# Fitting a nanobody to the helices and loops of a phage protein

The site on this phage protein posed a problem of mixed chemistry. Its helices placed acidic and basic side chains beside hydrophobic ones, while its loops offered backbone groups for hydrogen bonding. A nanobody had to cover the greasy patches without leaving charges unpaired. All structures and binding effects described here were computed, and however reasonable they look, none was measured.

Target sequence: MSRNIENTRIDKAEYKRIMTNRINEVLESEKGTDFNALIFKGYIEKNGANNLVLSLNQEGHRVITPYGTRKWLTTDIREWVLREENQKNINKDLADIVITMINYTGKASFEQRLFRSMKKVFKL

Starting nanobody: QVQLVESGGGLVRTGGSLRLSCAASGSLSGNYDMKWYRQAPGLQREWIATIYYNGKTNYASSVEGRFTGSRENEETVYLYLNNLEPEDTAVYYCEVISLQERMYYWGQGTQVTVSS

Predicted starting complex, target first:
């Protein structure tokens, strides 16, 4: 005979899988292929600003200034993400997550920062 | 503490349709996914559909094209069962995954019986 279904706890490994699936759904929901999408999605996909900067520079992207061009720096990622017009031209959940992560000042792994930010944005 | 209540089950003839609902009560807040499962007598529980927090859906191959899930609001989802066959006879359950409470919550189930 089958038993009544019982509510059960979510263990650590399952929690990580669920949160990872959720952020992947957020990334998939942003259909844009423009540079703004590259920055916001790339921050998550490349595990942070350092890796994103390396990827952008390796692919030939440059910052255009009145004096010429230069390589991207992590401060450029921060300035891009915190510009209100860029935030409004991207999936709201993705923007809110990346903004929350960039403003985090404590010591934590990328994954810890990501999950903390997701909890705030999704009210989890 | 969360309680889920499934409804909409019943007896229907082959080829018929039903709409199941799953309503959450209690302190659920935020954006959560809801899943549908079914269990026929003597068989293991089978996943059949997920309705994600954003309204996106995913289906088991056994029901894809015949069953449709939708989200009514943050607390209620539907599962439309179309072109029902006797093999669809089962108790249908919904599951909510609460990350805030770190819990899987289940309803009591609703019986669907498909006659020839």
């Amino acid at each position: 005979m089958s038993r009544n279904i019982e509510n059960t706890r979510i263990d650590k490994a399952e929690y990580k899988r669920i949160m990872t699936n959720r952020i992947n759904e957020v990334l998939e929901s942003e259909k844009g292929t423009d540079f703004n999408a590259l920055i916001f999605k790339g921050y998550i996909e490349k595990n942070g600003a350092n890796n994103l900067v390396l990827s952008l520079n390796q692919e030939g992207h440059r910052v255009i200034t009145p004096y010429g061009t230069r390589k991207w720096l992590t401060t450029d990622i921060r300035e891009w993400v915190l510009r209100e017009e860029n935030q409004k031209n991207i999936n709201k959940d993705l923007a809110d997550i990346v903004i929350t992560m960039i403003n985090y000042t404590g010591k934590a792994s990328f994954e810890q920062r990501l999950f903390r930010s997701m909890k705030k944005v999704f009210k989890l | 503490q969360v309680q889920l209540v499934e409804s909409g089950g019943g007896l229907v003839r082959t080829g018929g349709s039903l709409r199941l609902s799953c309503a959450a009560s209690g302190s659920l807040s935020g954006n959560y996914d809801m899943k549908w499962y079914r269990q026929a007598p003597g068989l293991q529980r089978e996943w059949i559909a997920t309705i994600y927090y954003n309204g996106k859906t995913n289906y088991a191959s056994s029901v894809e094209g015949r069953f449709t899930g939708s989200r009514e609001n943050e607390e209620t989802v539907y599962l439309y069962l179309n072109n029902l066959e006797p093999e669809d006879t089962a108790v249908y359950y919904c599951e909510v995954i609460s990350l805030q409470e770190r819990m899987y919550y289940w309803g009591q189930g609703t019986q669907v019986t498909v006659s020839s």

Residues are numbered sequentially along each chain, not by an antibody scheme. Every mutation was in the nanobody, and each candidate was compared with the parent sequence, the best design up to that point.

## CDR1 and the target's Arg22

The first candidate combined Y32R, D33E and Y105F. Tyr32 had grazed the target's Arg22, Asp33 had formed a salt bridge with it, and Tyr105 had rested on target Asn7. Predicted affinity decreased, and no reliable pose emerged. An added positive charge near Arg22 or a lengthened acid could have been responsible.

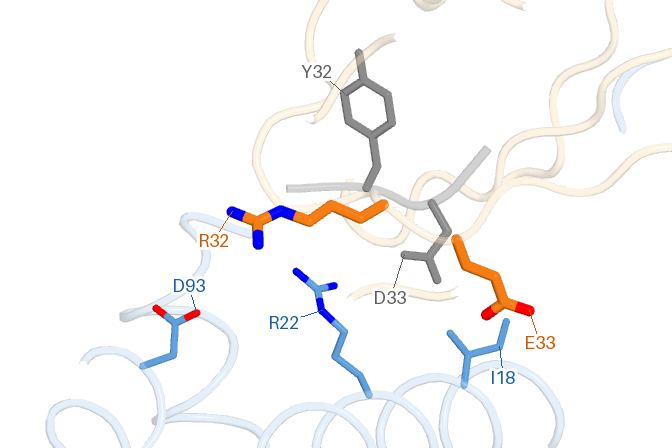
D33E and Y32R near target Ile18, Arg22 and Asp93, with old side chains gray, new ones orange and target residues blue. Only one of the repeated predictions is pictured each time, with dashes for its possible hydrogen bonds; the description keeps to bonds found in a majority of the models.

N31W replaced an asparagine that lay against target Phe122 and hydrogen-bonded through its backbone to Arg22. This candidate was less likely to bind, by the model. Trp31 found no lasting contact, and the nanobody's Leu99 lost target Met19, suggesting that the large ring fitted poorly here.

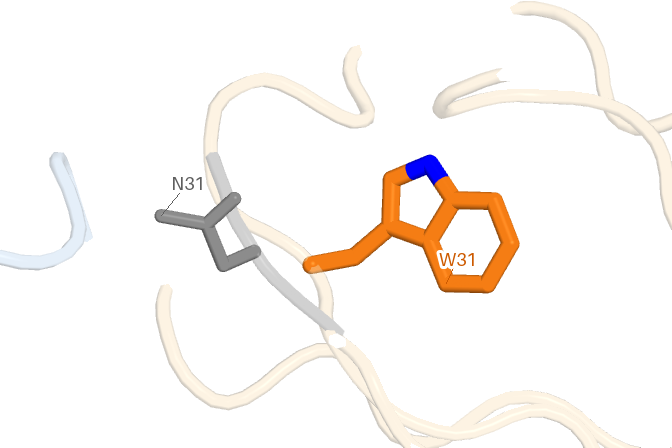
N31W, with the old binder laid onto the new pose and no target residue close enough to draw.

## CDR3 packing and the neighboring CDR2

K56R, L99I and M103A came together. Lys56 had paired with target Glu28, Leu99 had nestled among Tyr15, Ile18, Met19 and Leu124, and Met103 had covered Asn7, Thr8 and Arg9. Predicted affinity decreased sharply, with no dependable pose. Reshaping one hydrophobic side chain while truncating another may have cost too much packing.

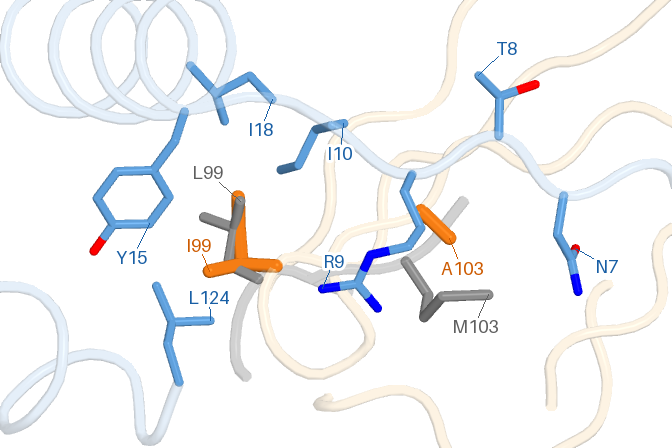
L99I and M103A beside target residues 7 to 10, Tyr15, Ile18 and Leu124.

Y105W enlarged the ring resting on target Asn7. By the model, binding became much less likely, and the nanobody could not be placed with confidence. The position may have lacked room for an indole.

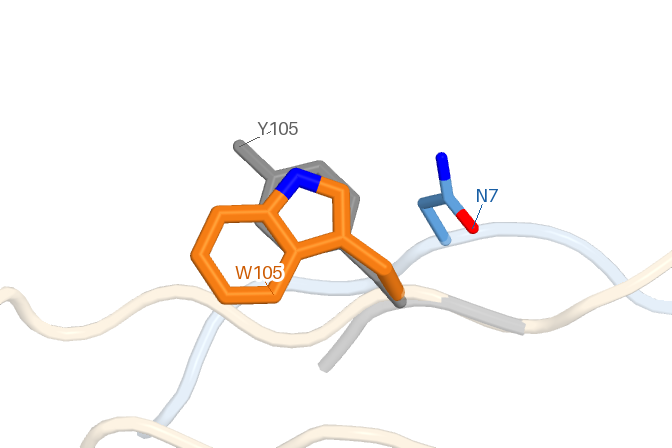
Y105W near target Asn7, with the variant laid onto the earlier design's pose.

Y52W made the same exchange in CDR2, where Tyr52 had leaned on target Glu25. Predicted affinity increased, and this candidate became the parent sequence. Trp52 held no consistent target contact in this structure, so the contacts left the gain unexplained.

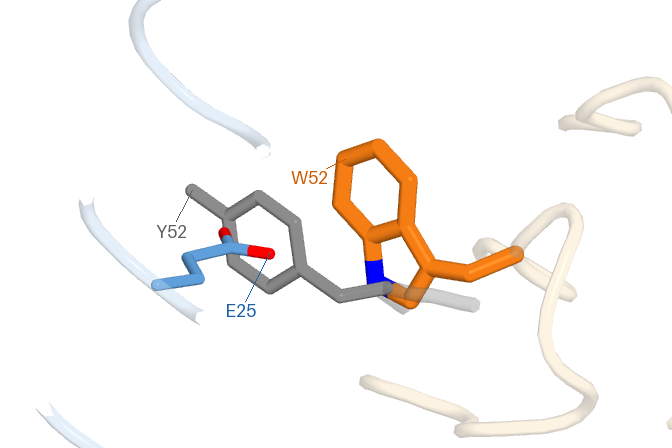
Y52W beside target Glu25.

## The target's N-terminal loop and first helix

The next candidate carried S29R, R102K and Y104R. Ser29 had made no lasting contact. Arg102 had bonded backbone to backbone with target Ile10 and lain against Tyr15. Tyr104 had paired its backbone with target Thr8, touched Ile10 and hydrogen-bonded to Glu14. The model found this candidate more likely to bind, and all three mutations were carried forward.

In a shifted pose, Arg104 kept the backbone bond and Ile10 contact, added a hydrogen bond to Thr8 and formed a salt bridge with Glu14. Lys102 kept its backbone bond but left Tyr15, while Arg29 brushed target Lys123. The new charge pair was a plausible source of the gain, though no mutation was tested alone.

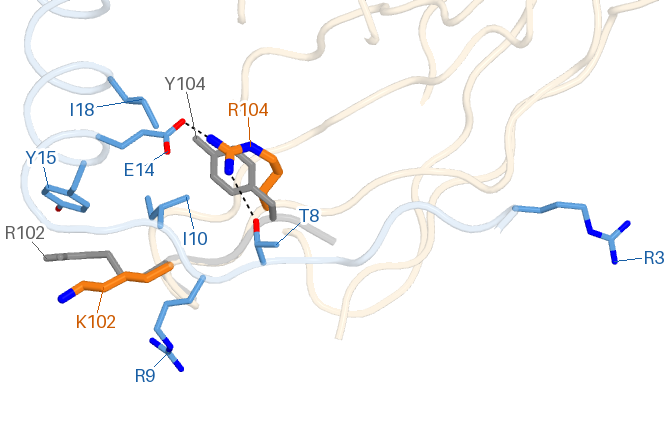
Y104R and R102K near target Thr8, Ile10, Glu14 and Tyr15.

Y32H, Y53H and R104E followed. In the parent sequence, Tyr32 touched target Leu124, Tyr53 lay against Arg22 and Phe122, and Arg104 paired with Glu14. A large decrease in predicted affinity resulted. Glu104 still bonded to Thr8 but lost Ile10 and the salt bridge, His53 left Phe122 and bonded to Glu25, and His32 made only glancing contacts. Placing an acid beside Glu14 probably contributed.

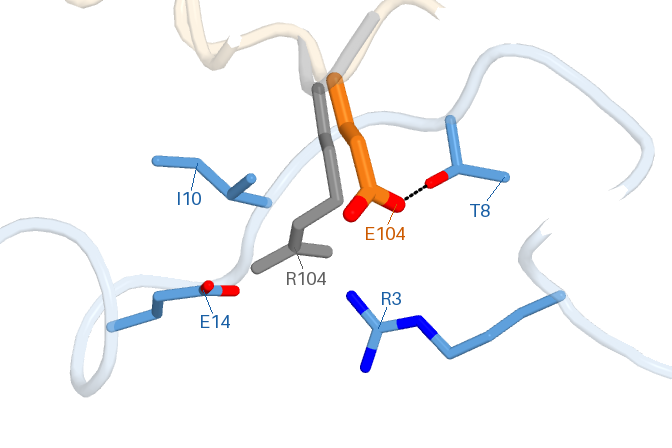
R104E near target Thr8, Ile10 and Glu14.

Y53S alone removed the ring that lay against target Arg22 and Phe122. Binding was less likely, by the model. Ser53 only skimmed Arg22 and Glu25, and the nanobody's Asn31 also lost its hold on Phe122. The ring seemed to support contacts beyond its own.

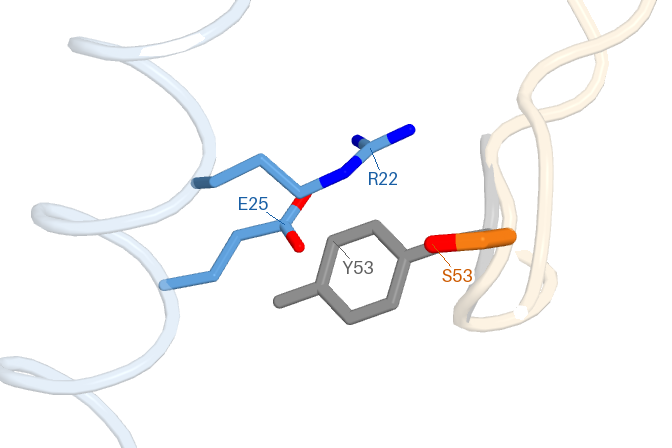
Y53S near target Arg22 and Glu25, with the old binder laid onto the new pose.

Y53D, K102Q and R104Y altered that same ring, the lysine bonded to target Ile10's backbone, and the arginine paired with Glu14. Predicted affinity decreased steeply, leaving no trustworthy pose. Removing both a ring and a salt bridge was a possible cause.

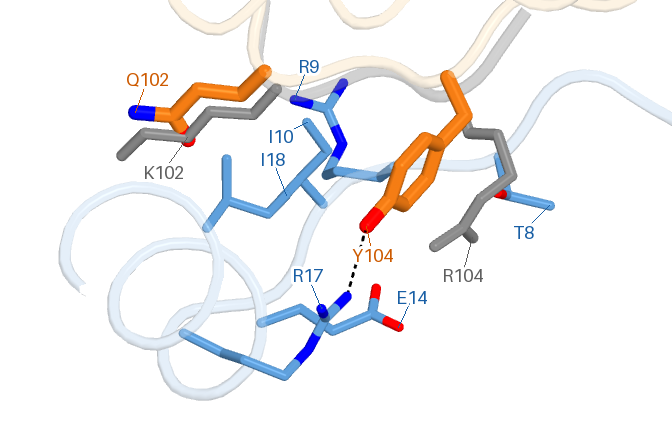
R104Y and K102Q near target Thr8, Ile10 and Glu14.

Another candidate joined K56R, M103Y and Y105N. Lys56 had been bridging to target Glu25 and Glu28, Met103 covering residues 7 to 9, and Tyr105 touching Asn7. The model rated it far less likely to bind and gave no reliable pose. Packing against the target's loop may have suffered, although Arg56 could not be ruled out.

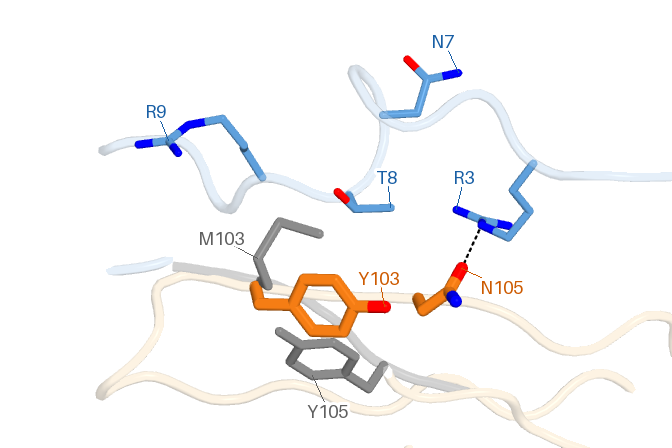
M103Y and Y105N near target Asn7, Thr8 and Arg9.

W52Y, M103A and R104F were tried together. Trp52 by then rested on target Asn21 and Glu25, while Met103 lay along the loop and Arg104 paired with Glu14. Predicted affinity decreased greatly. The pose moved, Tyr52 hydrogen-bonded to Glu25, Ala103 scarcely reached the loop, and Phe104 spread across it with no salt bridge. The nanobody's Lys35 and Trp47 picked up Glu25, but its Asn31 lost Arg22 and Phe122. The new contacts apparently did not repay the losses.

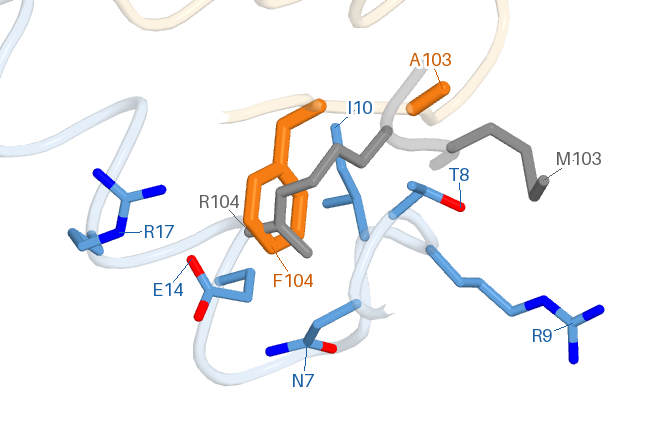
R104F and M103A near target residues 7 to 10 and Glu14.

## Around the target's Phe122 and Lys123

R29K exchanged a side chain that only brushed target Lys123. Predicted affinity was essentially unchanged, and the parent sequence kept Arg29. Lys29 made the same glancing contact, as might be expected of a similar residue at the rim.

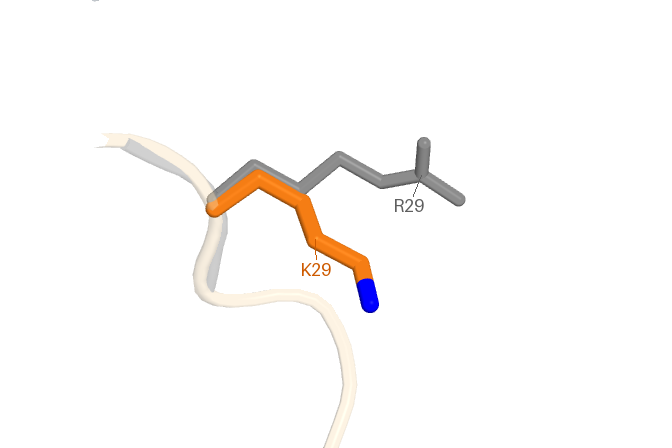
R29K, with no target residue close enough to draw.

Y53W enlarged the ring lying against target Arg22 and Phe122. This candidate was more likely to bind, by the model, and became the parent sequence. Trp53 kept both contacts, extended to Glu25 and Val26, and hydrogen-bonded to Asp93. The indole probably suited the spot by offering a broader face together with an NH donor.

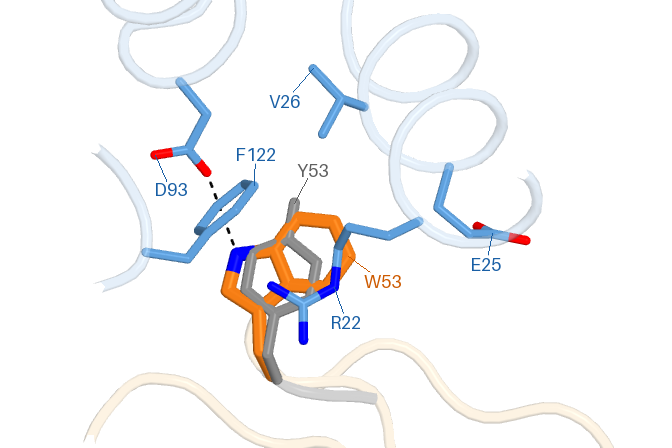
Y53W among target Arg22, Glu25, Val26, Asp93 and Phe122.

## CDR3 along the target's Ile10 and Ile18

Q100Y, R104Q and Y105S changed a glutamine with no lasting contact, the partner of target Glu14, and the ring on Asn7. Predicted affinity decreased markedly, and no pose could be trusted. Losing the charge, the ring or both may have loosened CDR3.

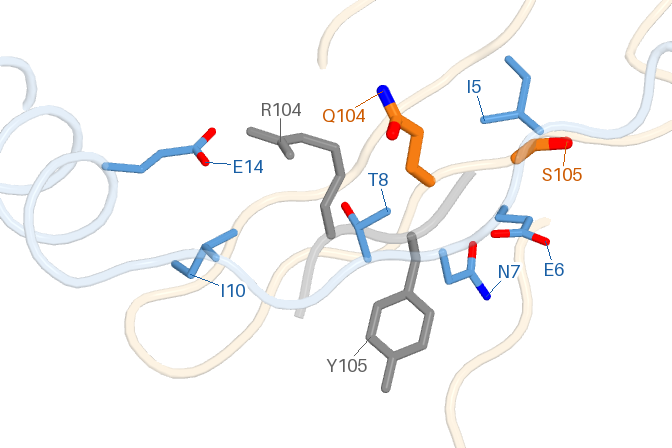
R104Q and Y105S near target Asn7, Thr8, Ile10 and Glu14, with the variant laid onto the earlier design's pose.

Y32D, N58K and L99E each introduced a charge. Tyr32 had grazed target Arg22, Asn58 had grazed Glu25, and Leu99 had sat among Tyr15, Ile18 and Leu124. The model judged binding much less likely. Glu99 hydrogen-bonded to Tyr15 and reached Lys119 but left Ile18. Neither Asp32 nor Lys58 formed a salt bridge, and Trp53 lost its bond to target Asp93. A carboxylate in a hydrophobic patch was a likely liability.

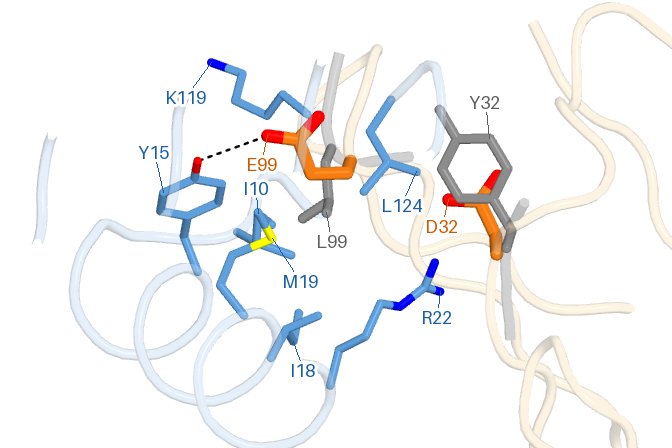
L99E and Y32D near target Tyr15, Ile18, Arg22, Lys119 and Leu124.

Y32F, D33S and I97L affected the tyrosine grazing target Arg22, the aspartate paired with it, and an isoleucine against Ile10 and Ile18. The decrease in predicted affinity was large. Phe32 gained packing on Ile18, Asn21 and Arg22, and Leu97 kept both of its position's contacts, but Ser33 had no stable partner. The lost salt bridge may have outweighed the added packing, and Trp53's bond to target Asp93 also disappeared.

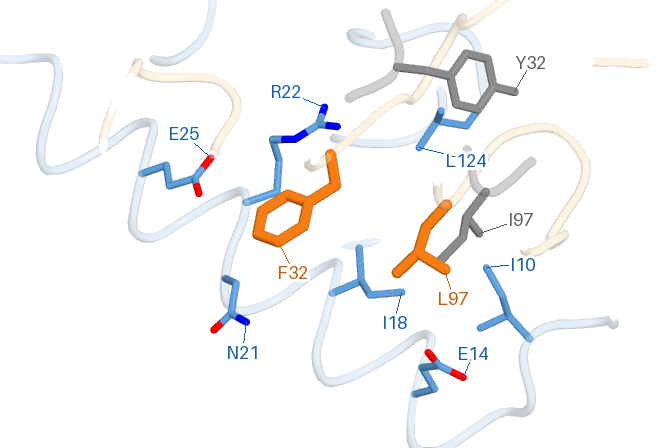
I97L and Y32F near target Ile10, Ile18, Asn21 and Arg22.

## Nanobody positions 53 and 104

G30S, W53Y and R104K came as a set. Gly30 had skimmed target Phe122 and Lys123, Trp53 had reached from Arg22 to Asp93, and Arg104 had held Thr8, Ile10 and Glu14. By the model, the candidate was far less likely to bind. Tyr53 gave up Glu25, Val26 and Asp93, while Ser30 only brushed Phe122. Lys104 kept the salt bridge and backbone bond but lost Ile10 and the extra bond to Thr8. Preserving the charge did not rescue this combination.

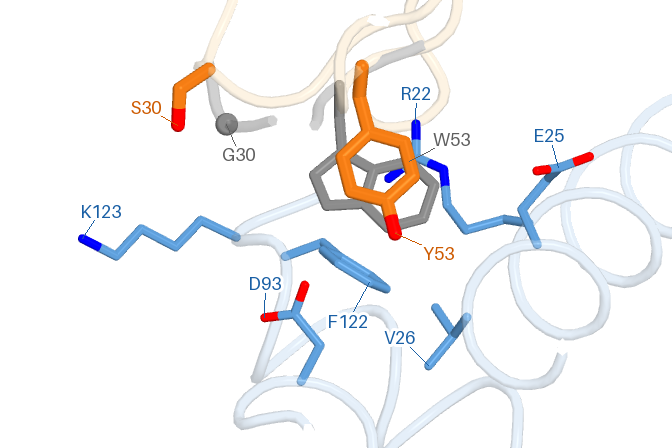
W53Y and G30S near target Arg22, Val26, Asp93, Phe122 and Lys123.

W53Y, K102R and R104Y restored starting residues at the positions contacting target Asp93, Ile10 and Glu14, respectively. Predicted affinity decreased. Arg102 regained Tyr15, but Tyr53 missed Val26 and Asp93, and Tyr104 offered Glu14 a hydrogen bond in place of a salt bridge. Reversing the earlier gain at position 53 probably explained at least part of this.

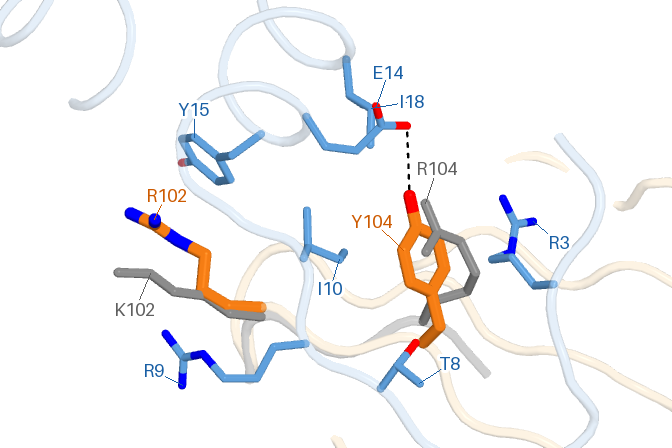
R104Y and K102R near target Thr8, Ile10, Glu14 and Tyr15.

## What this target wants from a binder

The best design carried S29R, Y52W, Y53W, R102K and Y104R. It had a confidently modelled interface and was far more likely to bind than the starting nanobody, by the model.

Final nanobody: QVQLVESGGGLVRTGGSLRLSCAASGSLRGNYDMKWYRQAPGLQREWIATIWWNGKTNYASSVEGRFTGSRENEETVYLYLNNLEPEDTAVYYCEVISLQEKMRYWGQGTQVTVSS

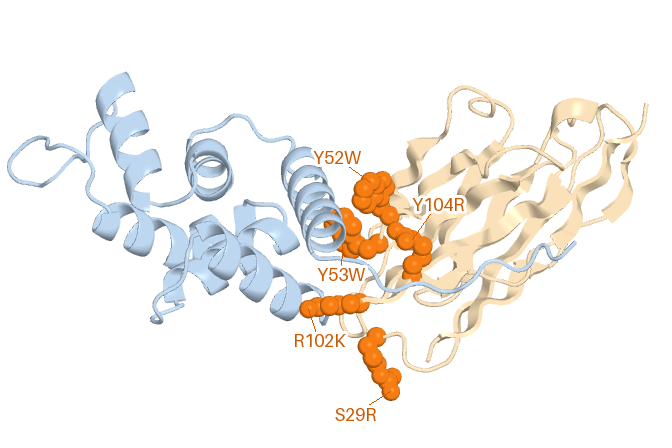
The whole final complex, with the target pale blue, the binder pale orange and side chains that differ from the start as orange spheres.

The predictions favored a large aromatic at nanobody position 53, where tryptophan outdid tyrosine and serine did worse. They also favored tryptophan at 52, beside target Asn21 and Glu25, and asparagine over tryptophan at 31, against Phe122.

The preferred design matched charges, pairing its Asp33, Lys56 and Arg104 with target Arg22, Glu25 and Glu14. Its hydrophobic Ile97 and Leu99 covered target Ile10, Tyr15, Ile18 and Leu124. Along the target's N-terminal loop, positions 102 and 104 supplied backbone hydrogen bonds, Met103 and Tyr105 supplied packing, and framework Arg45, Tyr93 and Trp106 met Ile5. Most of these positions were varied only in combination or not at all, so their individual preferences remained less certain.

The predictions argued against tryptophan at 31 or 105 and, more tentatively, against acids at 99 or 104, truncating Met103, or giving up a salt bridge for extra packing.